How could a small helical protein cover a β-sheet on which aromatic rings lay beside charged arginines? Burying a ring is generally favorable, but burying a charge without a partner is costly. That was the problem posed by this site on acetolactate synthase from Rhodobacterales. Every structure and outcome here came from computer prediction, and none from an experiment.

The target sequence was: MRDTLSFSVLAFAGLGLWAQPTLAAELPNLPSGLVPQLLEEFVEVKPDGIFTYARFRFVAPELSDNASLDYEALADDFLVLCEQYALPKLSDQPEPIDRVIISFSDRAIEFGLSDPDAIQFFEQFTLKSGACIWEQF

The starting binder, a minibinder of 86 residues, was: MELFEKFKKIRKSARTPNEAYGTLLFALIKLLEEAESNGDSKEVIIKLLRALIAVVEQLIETYPNSEEYKELKEELEAELEEAENQ

Co-folded model of the target and the binder:
């Protein structure tokens, strides 16, 4: 009795172990097509003496390779992240949150530091009655 | 009015990689604009101007060669002095 291993090779190739990207299910699809990774999130209690900020800092290395991903291209991404990512995570926050900050950087930068070679975009929203209100100037 | 147009130009041109103080700057200036438009008390205006100056001082420490932030601080200090002498 001789069985060939040819179909067993096809069975191993068909395992599809690559089909379990659990991290992508936590972020919404962004209008720009950007695929960022969360670097950190935290609350700043009245760093200006007035507002408490919830910050959501993302890294997206493709910003350095694609100049068409500029501030205007990312404009709707900020709102999507505020409404669909930040708000649900803040529902259990014990500290009242006044503002949400969404930032993208092409590289990991320590919060508060400046890197003149880095590409960084940020936007802010007022949280009011459970909604992200874009306070465009 | 002239101060707010200066801030709008800074916002449109500011791609500085200092999200910590840049976000505070623009949050506070928006609040100052609303407070002045709504006719809020001078005590509110003074509080906001002081917060703005403190944030700009941090930006000057971060970018000590920036004439733009030094000029902005001078303008905010002039506005604060005017408000305190009302």
């Amino acid at each position: 009795m001789r069985d060939t291993l040819s179909f067993s090779v096809l069975a191993f190739a068909g395992l599809g172990l690559w089909a379990q990207p659990t991290l992508a299910a936590e972020l919404p699809n962004l209008p720009s097509g950007l695929v960022p990774q969360l670097l950190e999130e935290f609350v700043e209690v009245k760093p200006d003496g007035i507002f408490t900020y919830a910050r959501f800092r993302f890294v997206a290395p493709e910003l350095s390779d694609n100049a068409s991903l500029d501030y205007e291209a990312l404009a709707d991404d900020f709102l999507v992240l505020c409404e669909q990512y930040a708000l649900p995570k803040l529902s259990d926050q014990p500290e009242p949150i006044d503002r949400v900050i969404i930032s993208f950087s092409d590289r990991a930068i320590e919060f508060g530091l400046s890197d003149p070679d880095a590409i960084q975009f940020f936007e802010q929203f007022t949280l009011k009655s459970g909604a992200c209100i874009w306070e465009q100037f | 009015m002239e101060l707010f147009e200066k801030f709008k130009k800074i916002r449109k041109s500011a791609r500085t990689p200092n999200e910590a103080y840049g976000t505070l700057l623009f949050a506070l200036i928006k609040l100052l604009e609303e407070a002045e438009s709504n006719g809020d008390s001078k005590e509110v205006i003074i509080k906001l101007l002081r917060a703005l100056i403190a944030v700009v001082e941090q930006l000057i420490e971060t970018y000590p060669n920036s004439e733009e932030y030094k000029e902005l601080k001078e303008e905010l200090e002039a506005e604060l002095e005017e408000a305190e002498n009302q």

All mutations were in the binder, and each mutant was compared with its parent, the best design up to that point.

The first mutation, p.Glu33Ala, removed a helix 2 carboxylate that had no steady contact with the target. The result was a predicted loss, and the parent stayed. Ala33 made no steady contact either. Binder Ala27 and Leu28 slipped off target Tyr53 and Asp48, but the local contacts did not explain why.

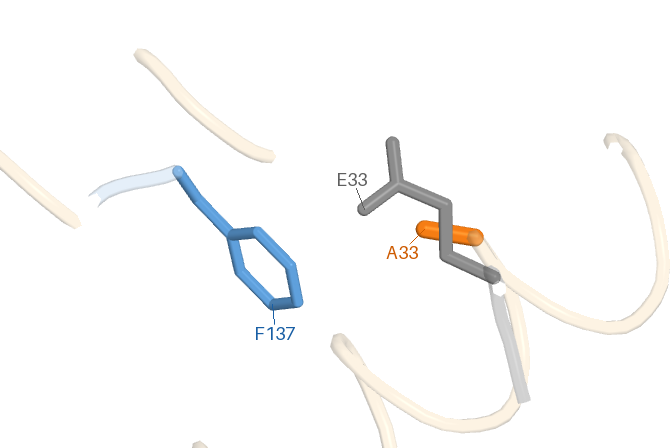
Position 33 in p.Glu33Ala, near target Phe137, with the old side chain gray, the new one orange and target residues blue. The close-ups each come from a single predicted structure, whose polar contacts are dashed; only those that persist from model to model count as bonds in the text.

The next mutant combined p.Asn18Glu, p.Lys47Gln and p.Tyr63Leu. Binder Asn18 and Tyr63 had hydrogen-bonded to target Ser114, Asn18 also to the target's Gly112 backbone, while Lys47 grazed target Gly49 and Ile50. By the model, this mutant was far less likely to bind. No reliable pose emerged. Disrupting the bonds to Ser114 was a plausible cause, though no mutation was isolated.

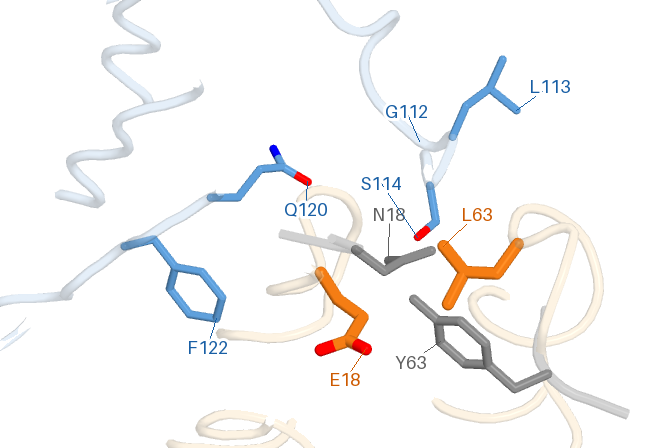
p.Asn18Glu and p.Tyr63Leu, with target Gly112, Leu113 and Ser114.

In p.Pro17Ser, a loop proline that only brushed target Gln120 became more flexible. Predicted binding was essentially unchanged, so proline stayed. The pose shifted and Ser17 lightly touched target Gln120 and Phe122; the ring's rigidity seemed dispensable.

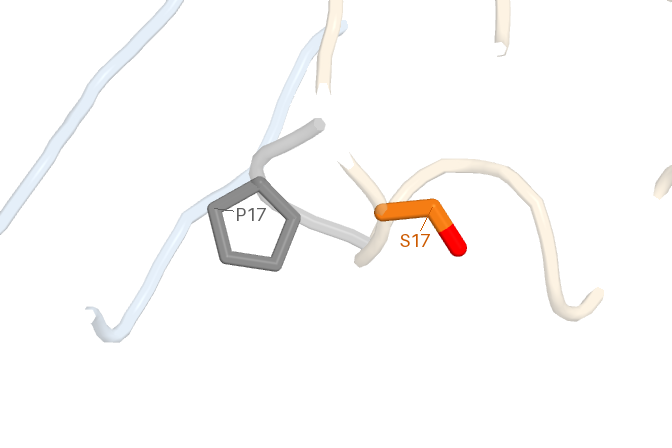
p.Pro17Ser, with the old binder overlaid on the new pose.

On helix 3, p.Ala51Phe enlarged a residue lying at the fringe of target Asp48 and Ile50. It was predicted to destabilize the complex and was dropped. The ring found no steady partner, and binder Glu19 and Ala20 lost backbone hydrogen bonds to target Arg55. The bulk may have disturbed how the binder sat.

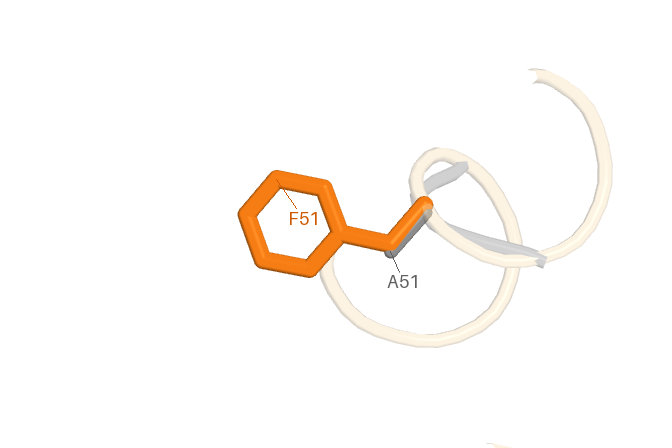
p.Ala51Phe, with the old binder superimposed on the new pose.

With p.Thr16Gln, a loop residue that barely reached target Gln120 and Phe122 was lengthened. This was a predicted gain, and the mutant became the parent. Gln16 packed against target Phe122 and hydrogen-bonded to its backbone, probably because the longer side chain could span the gap.

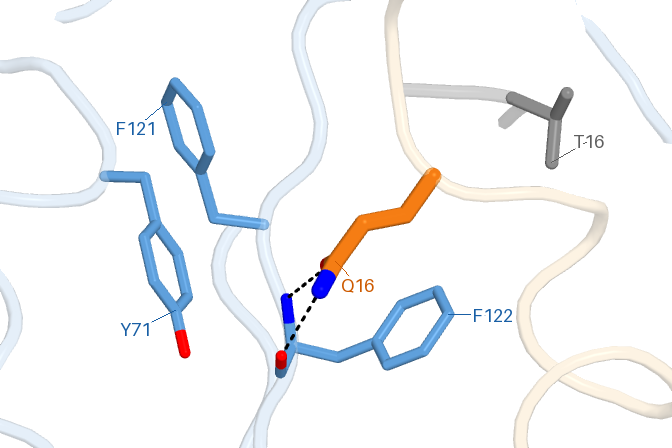
p.Thr16Gln, with target Tyr71, Phe121 and Phe122.

Binder Leu28 rested on target Asp48 and Ile50, and p.Leu28Arg put a positive charge there. The model made this mutant less likely to bind, and it was set aside. Arg28 scarcely touched either residue and formed no salt bridge, while binder Leu24 and Ala27 left target Tyr53. Nonpolar packing apparently mattered more than a nearby opposite charge.

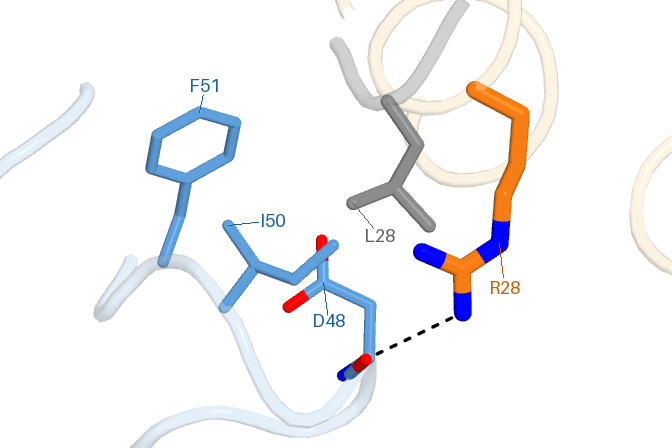
p.Leu28Arg, with target Asp48, Ile50 and Phe51.

The mutation p.Lys30Tyr replaced a helix 2 lysine that lay against target Phe137. It was predicted to stabilize the complex and was carried forward. In a shifted pose, Tyr30 packed on target Ile50 and Phe51, and binder Arg11 gained contact with target Phe122. An aromatic ring probably suited these hydrophobic surroundings better than a flexible, charged chain.

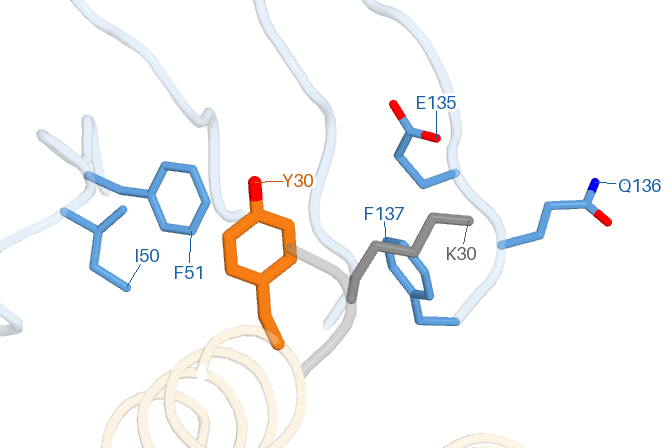
p.Lys30Tyr, with target Ile50, Phe51 and Phe137.

Next came p.Arg11Gln, p.Glu19Lys and p.Ala27Gly together. Binder Arg11 had formed a salt bridge with target Glu123 amid aromatic contacts, Glu19 had paired with target Arg57, and Ala27 had touched target Asp48. A large predicted loss followed, and the parent stood. The model found no dependable pose. Reversing the charge beside Arg57 was a likely cause, although losing Arg11 or loosening the helix with glycine could have contributed.

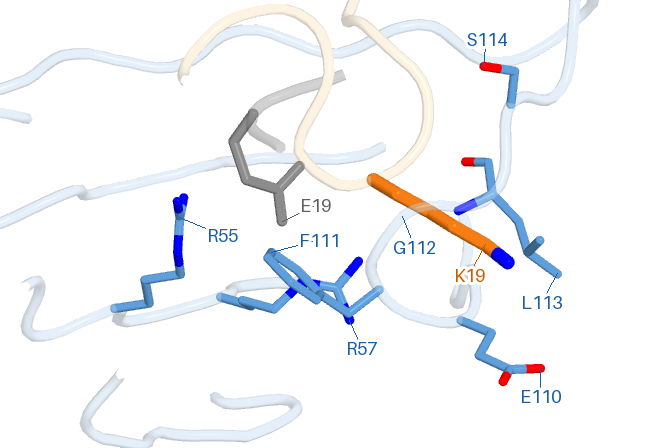
p.Glu19Lys overlaid on the parent's pose, with target Arg55, Arg57 and Phe111.

Helix 2 then received p.Phe26Ser, p.Ile29Met and p.Leu31Ala. Binder Phe26 had packed against target Arg99, Gln124 and Phe137, and Leu31 against target Ile50; Ile29 had no steady partner. This mutant was more likely to bind, by the model, and became the parent. Ser26 and Met29 only grazed the target, while Ala31 met target Phe51. As the pose shifted, binder Ala20 regained its backbone bond to target Arg55, and Leu24 packed on target Pro47 and Tyr53. Smaller side chains may have let the helix settle, but no single mutation could be credited.

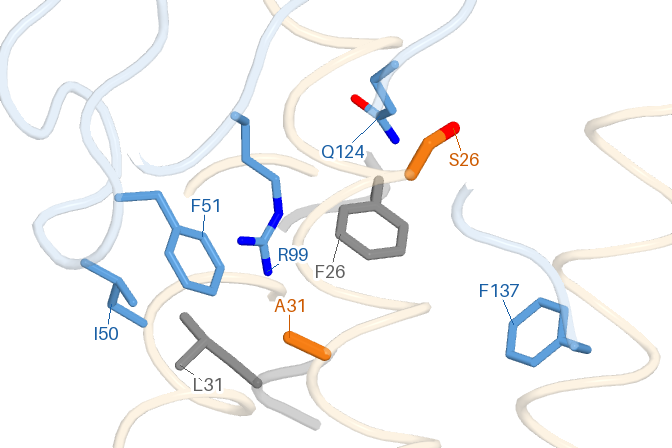
p.Phe26Ser and p.Leu31Ala, with target Ile50, Phe51, Arg99, Gln124 and Phe137.

The loop mutation p.Ala14Ile enlarged a residue with no lasting target contact. The prediction hardly moved, and alanine was retained. Ile14 also found no partner, so its added surface presumably went unused.

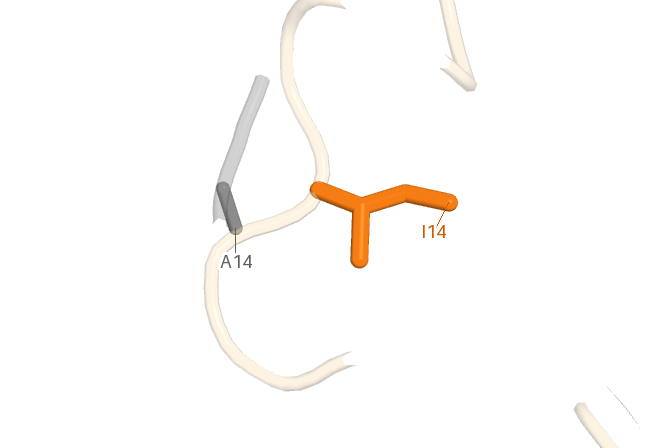
Binder position 14 in p.Ala14Ile.

Another mutant carried p.Asn18Ile, p.Leu28Arg and p.Tyr30Trp. In the parent, Asn18 bonded to target Gly112 and Ser114, Leu28 packed on target Asp48 and Phe51, and Tyr30 now lay along target Glu135, Gln136 and Phe137. The set was predicted to destabilize the complex greatly and was discarded. Ile18 touched Ser114 without hydrogen bonding, Arg28 had no steady contact, and Trp30 packed on Phe51 and Phe137. Losses at 18 and 28 offered a likely explanation, leaving tryptophan's own effect unknown.

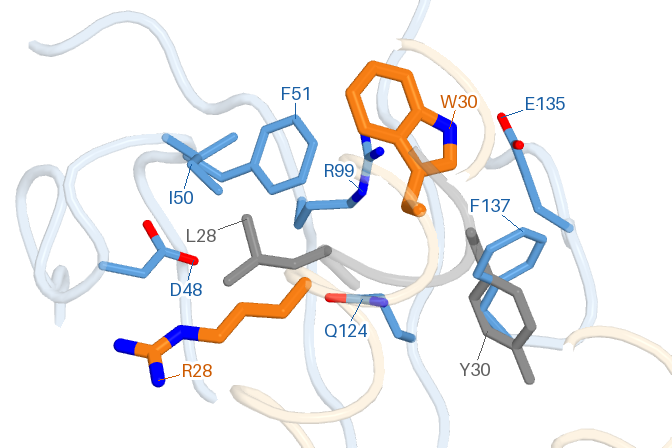
p.Tyr30Trp and p.Leu28Arg, with target Asp48, Phe51, Glu135 and Phe137.

The combination p.Gln16Asn, p.Asn18Ser and p.Leu28Lys altered the same Asn18 and Leu28 contacts, along with Gln16, which by now merely brushed target Gln120. The predicted loss was large, and nothing was kept. No trustworthy pose remained. Serine may have been too short to bridge the target loop, and lysine too polar to replace leucine.

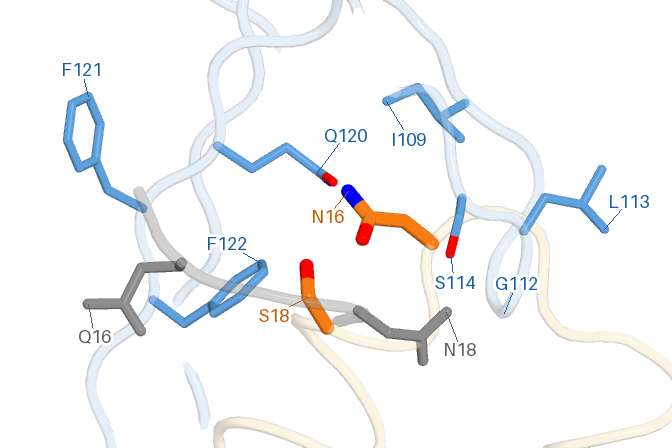
p.Gln16Asn and p.Asn18Ser overlaid on the parent's pose, with target Gly112, Ser114 and Gln120.

In p.Asn18His, p.Ala27Asp and p.Leu28Asn, those two positions changed alongside Ala27, which sat against target Tyr53. The mutant was much less likely to bind, by the model, and was not pursued. His18 kept the bond to target Ser114 but not to Gly112, and Asn28 lost steady contact. Asp27 gained a salt bridge to target Arg99 and hydrogen bonds to target Tyr53 and Gln124, yet lay near target Asp48. Repulsion and lost packing may have outweighed the new bonds.

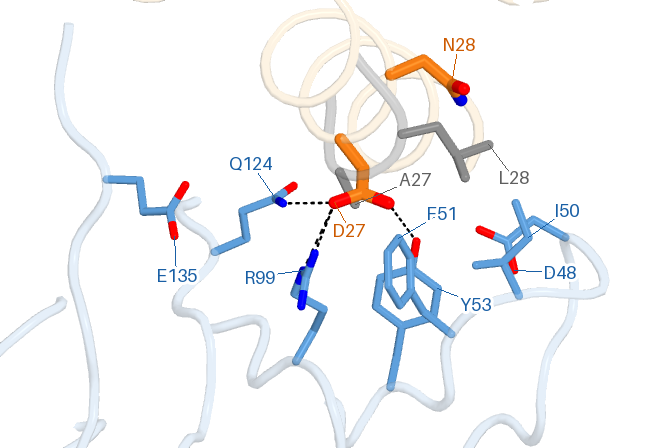
p.Ala27Asp and p.Leu28Asn, with target Asp48, Phe51, Tyr53 and Arg99.

With p.Asn65Asp, a loop residue without steady target contact acquired a charge. There was no appreciable predicted change, and the parent remained. Asp65 likewise stayed off the target, presumably in solvent.

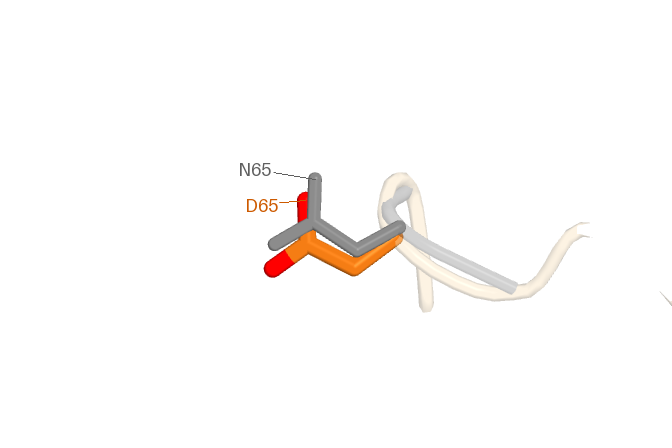
Binder position 65 in p.Asn65Asp.

Binder Thr23 hydrogen-bonded to target Arg55 and packed on target Ile101 and Phe122; p.Thr23Trp put the largest side chain there. The model predicted severe destabilization, so threonine stayed. No convincing pose was found. The indole probably could not fit where the small hydroxyl-bearing residue had nestled against the sheet.

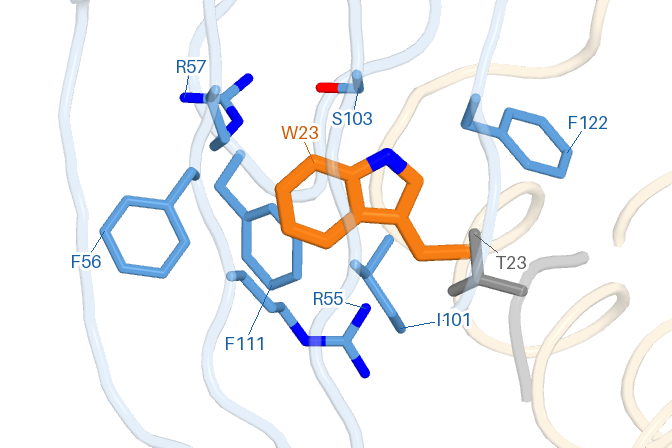
p.Thr23Trp, with target Arg55, Ile101 and Phe122.

The mutations p.Phe7His, p.Asn18Arg and p.Ala20Leu were made together. Binder Phe7 had packed on target Phe137, Asn18 had held the target's Gly112–Ser114 loop, and Ala20 had touched target Phe111 while its backbone bonded to target Arg55. The outcome was a large predicted loss, and the parent was kept. The model could not place this binder reliably. Crowding at 18 and 20 was plausible but unproven.

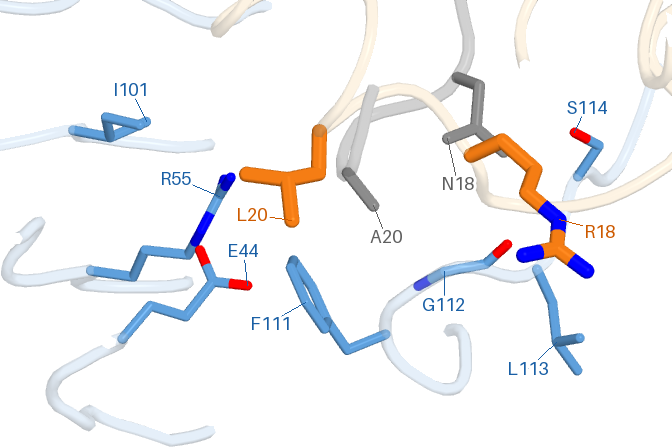
p.Ala20Leu and p.Asn18Arg overlaid on the parent's pose, with target Arg55, Phe111 and Ser114.

The isomeric swap p.Leu24Ile changed a residue packed against target Pro47 and Tyr53. This mutant was about as likely to bind, by the model, and leucine stayed. Ile24 kept both contacts and also reached target Asp48, suggesting that either branched shape fitted.

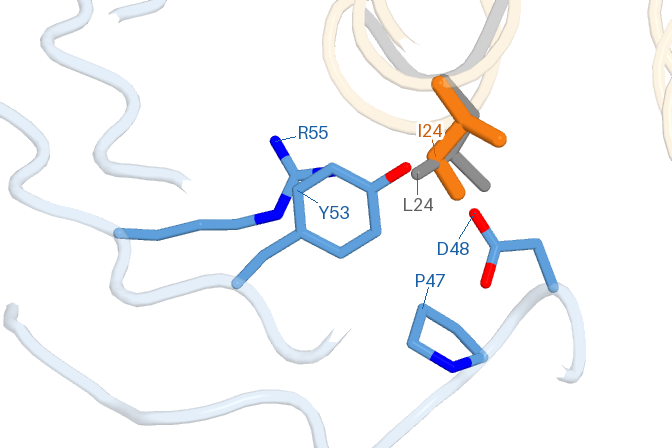
p.Leu24Ile, with target Pro47, Asp48 and Tyr53.

A further mutant joined p.Lys8Arg, p.Arg15Lys and p.Glu33Ala. Binder Lys8 and Glu33 both leaned on target Phe137 in this parent, while Arg15 had no steady contact. The predicted effect was neutral, and none was adopted. Arg8 and Ala33 still touched Phe137, and Lys15 remained free. The earlier loss with p.Glu33Ala alone therefore seemed to depend on context.

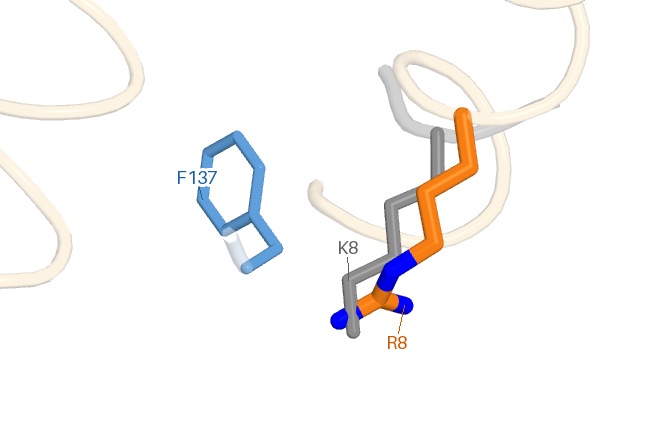
p.Lys8Arg, with target Phe137.

Made alone, p.Glu19Lys reversed a charge that paired with target Arg57, on a side chain that also hydrogen-bonded to target Ser103 and packed on target Phe111. It was predicted to destabilize the complex greatly and was rejected. No reliable pose survived, probably because a salt bridge had become a repulsion. This mutation alone could thus have accounted for the earlier triple mutant containing it.

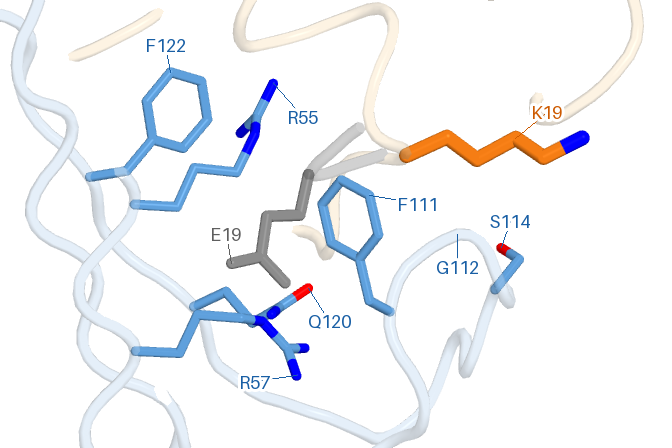
p.Glu19Lys, with target Arg55, Arg57 and Phe111.

The best design carried p.Thr16Gln, p.Phe26Ser, p.Ile29Met, p.Lys30Tyr and p.Leu31Ala. By the model, it was far more likely to bind than the starting design, and its interface was predicted with confidence.

Its sequence was: MELFEKFKKIRKSARQPNEAYGTLLSALMYALEEAESNGDSKEVIIKLLRALIAVVEQLIETYPNSEEYKELKEELEAELEEAENQ

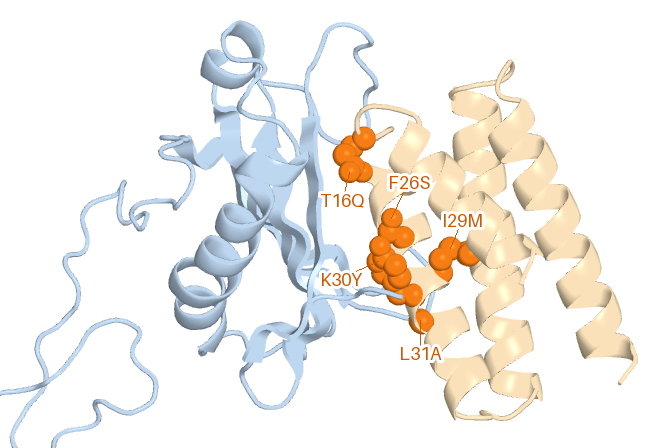
The final complex, with the target pale blue, the binder pale orange and side chains differing from the start as orange spheres.

The predictions favored a polar anchor at the start of helix 2: an acid at binder position 19 facing target Arg57 and Ser103, and a small residue like Thr23 bonding to target Arg55. Beside them, Ala20 fitted against target Phe111 and Asn18 bridged target Gly112 and Ser114. Every mutant altering these last two brought a large predicted loss, though always with other mutations present.

Further along, the model favored leucine or isoleucine at 24 against target Pro47 and Tyr53, leucine at 28 against target Asp48 and Phe51, and tyrosine at 30, which ended beside target Phe137, as did binder Phe4 and Phe7. Glutamine was preferred to threonine at 16, and small residues at 26 and 31 were favored as a set with Met29. The predictions argued against positive charge at 19 or 28 and against large rings at 23 or 51.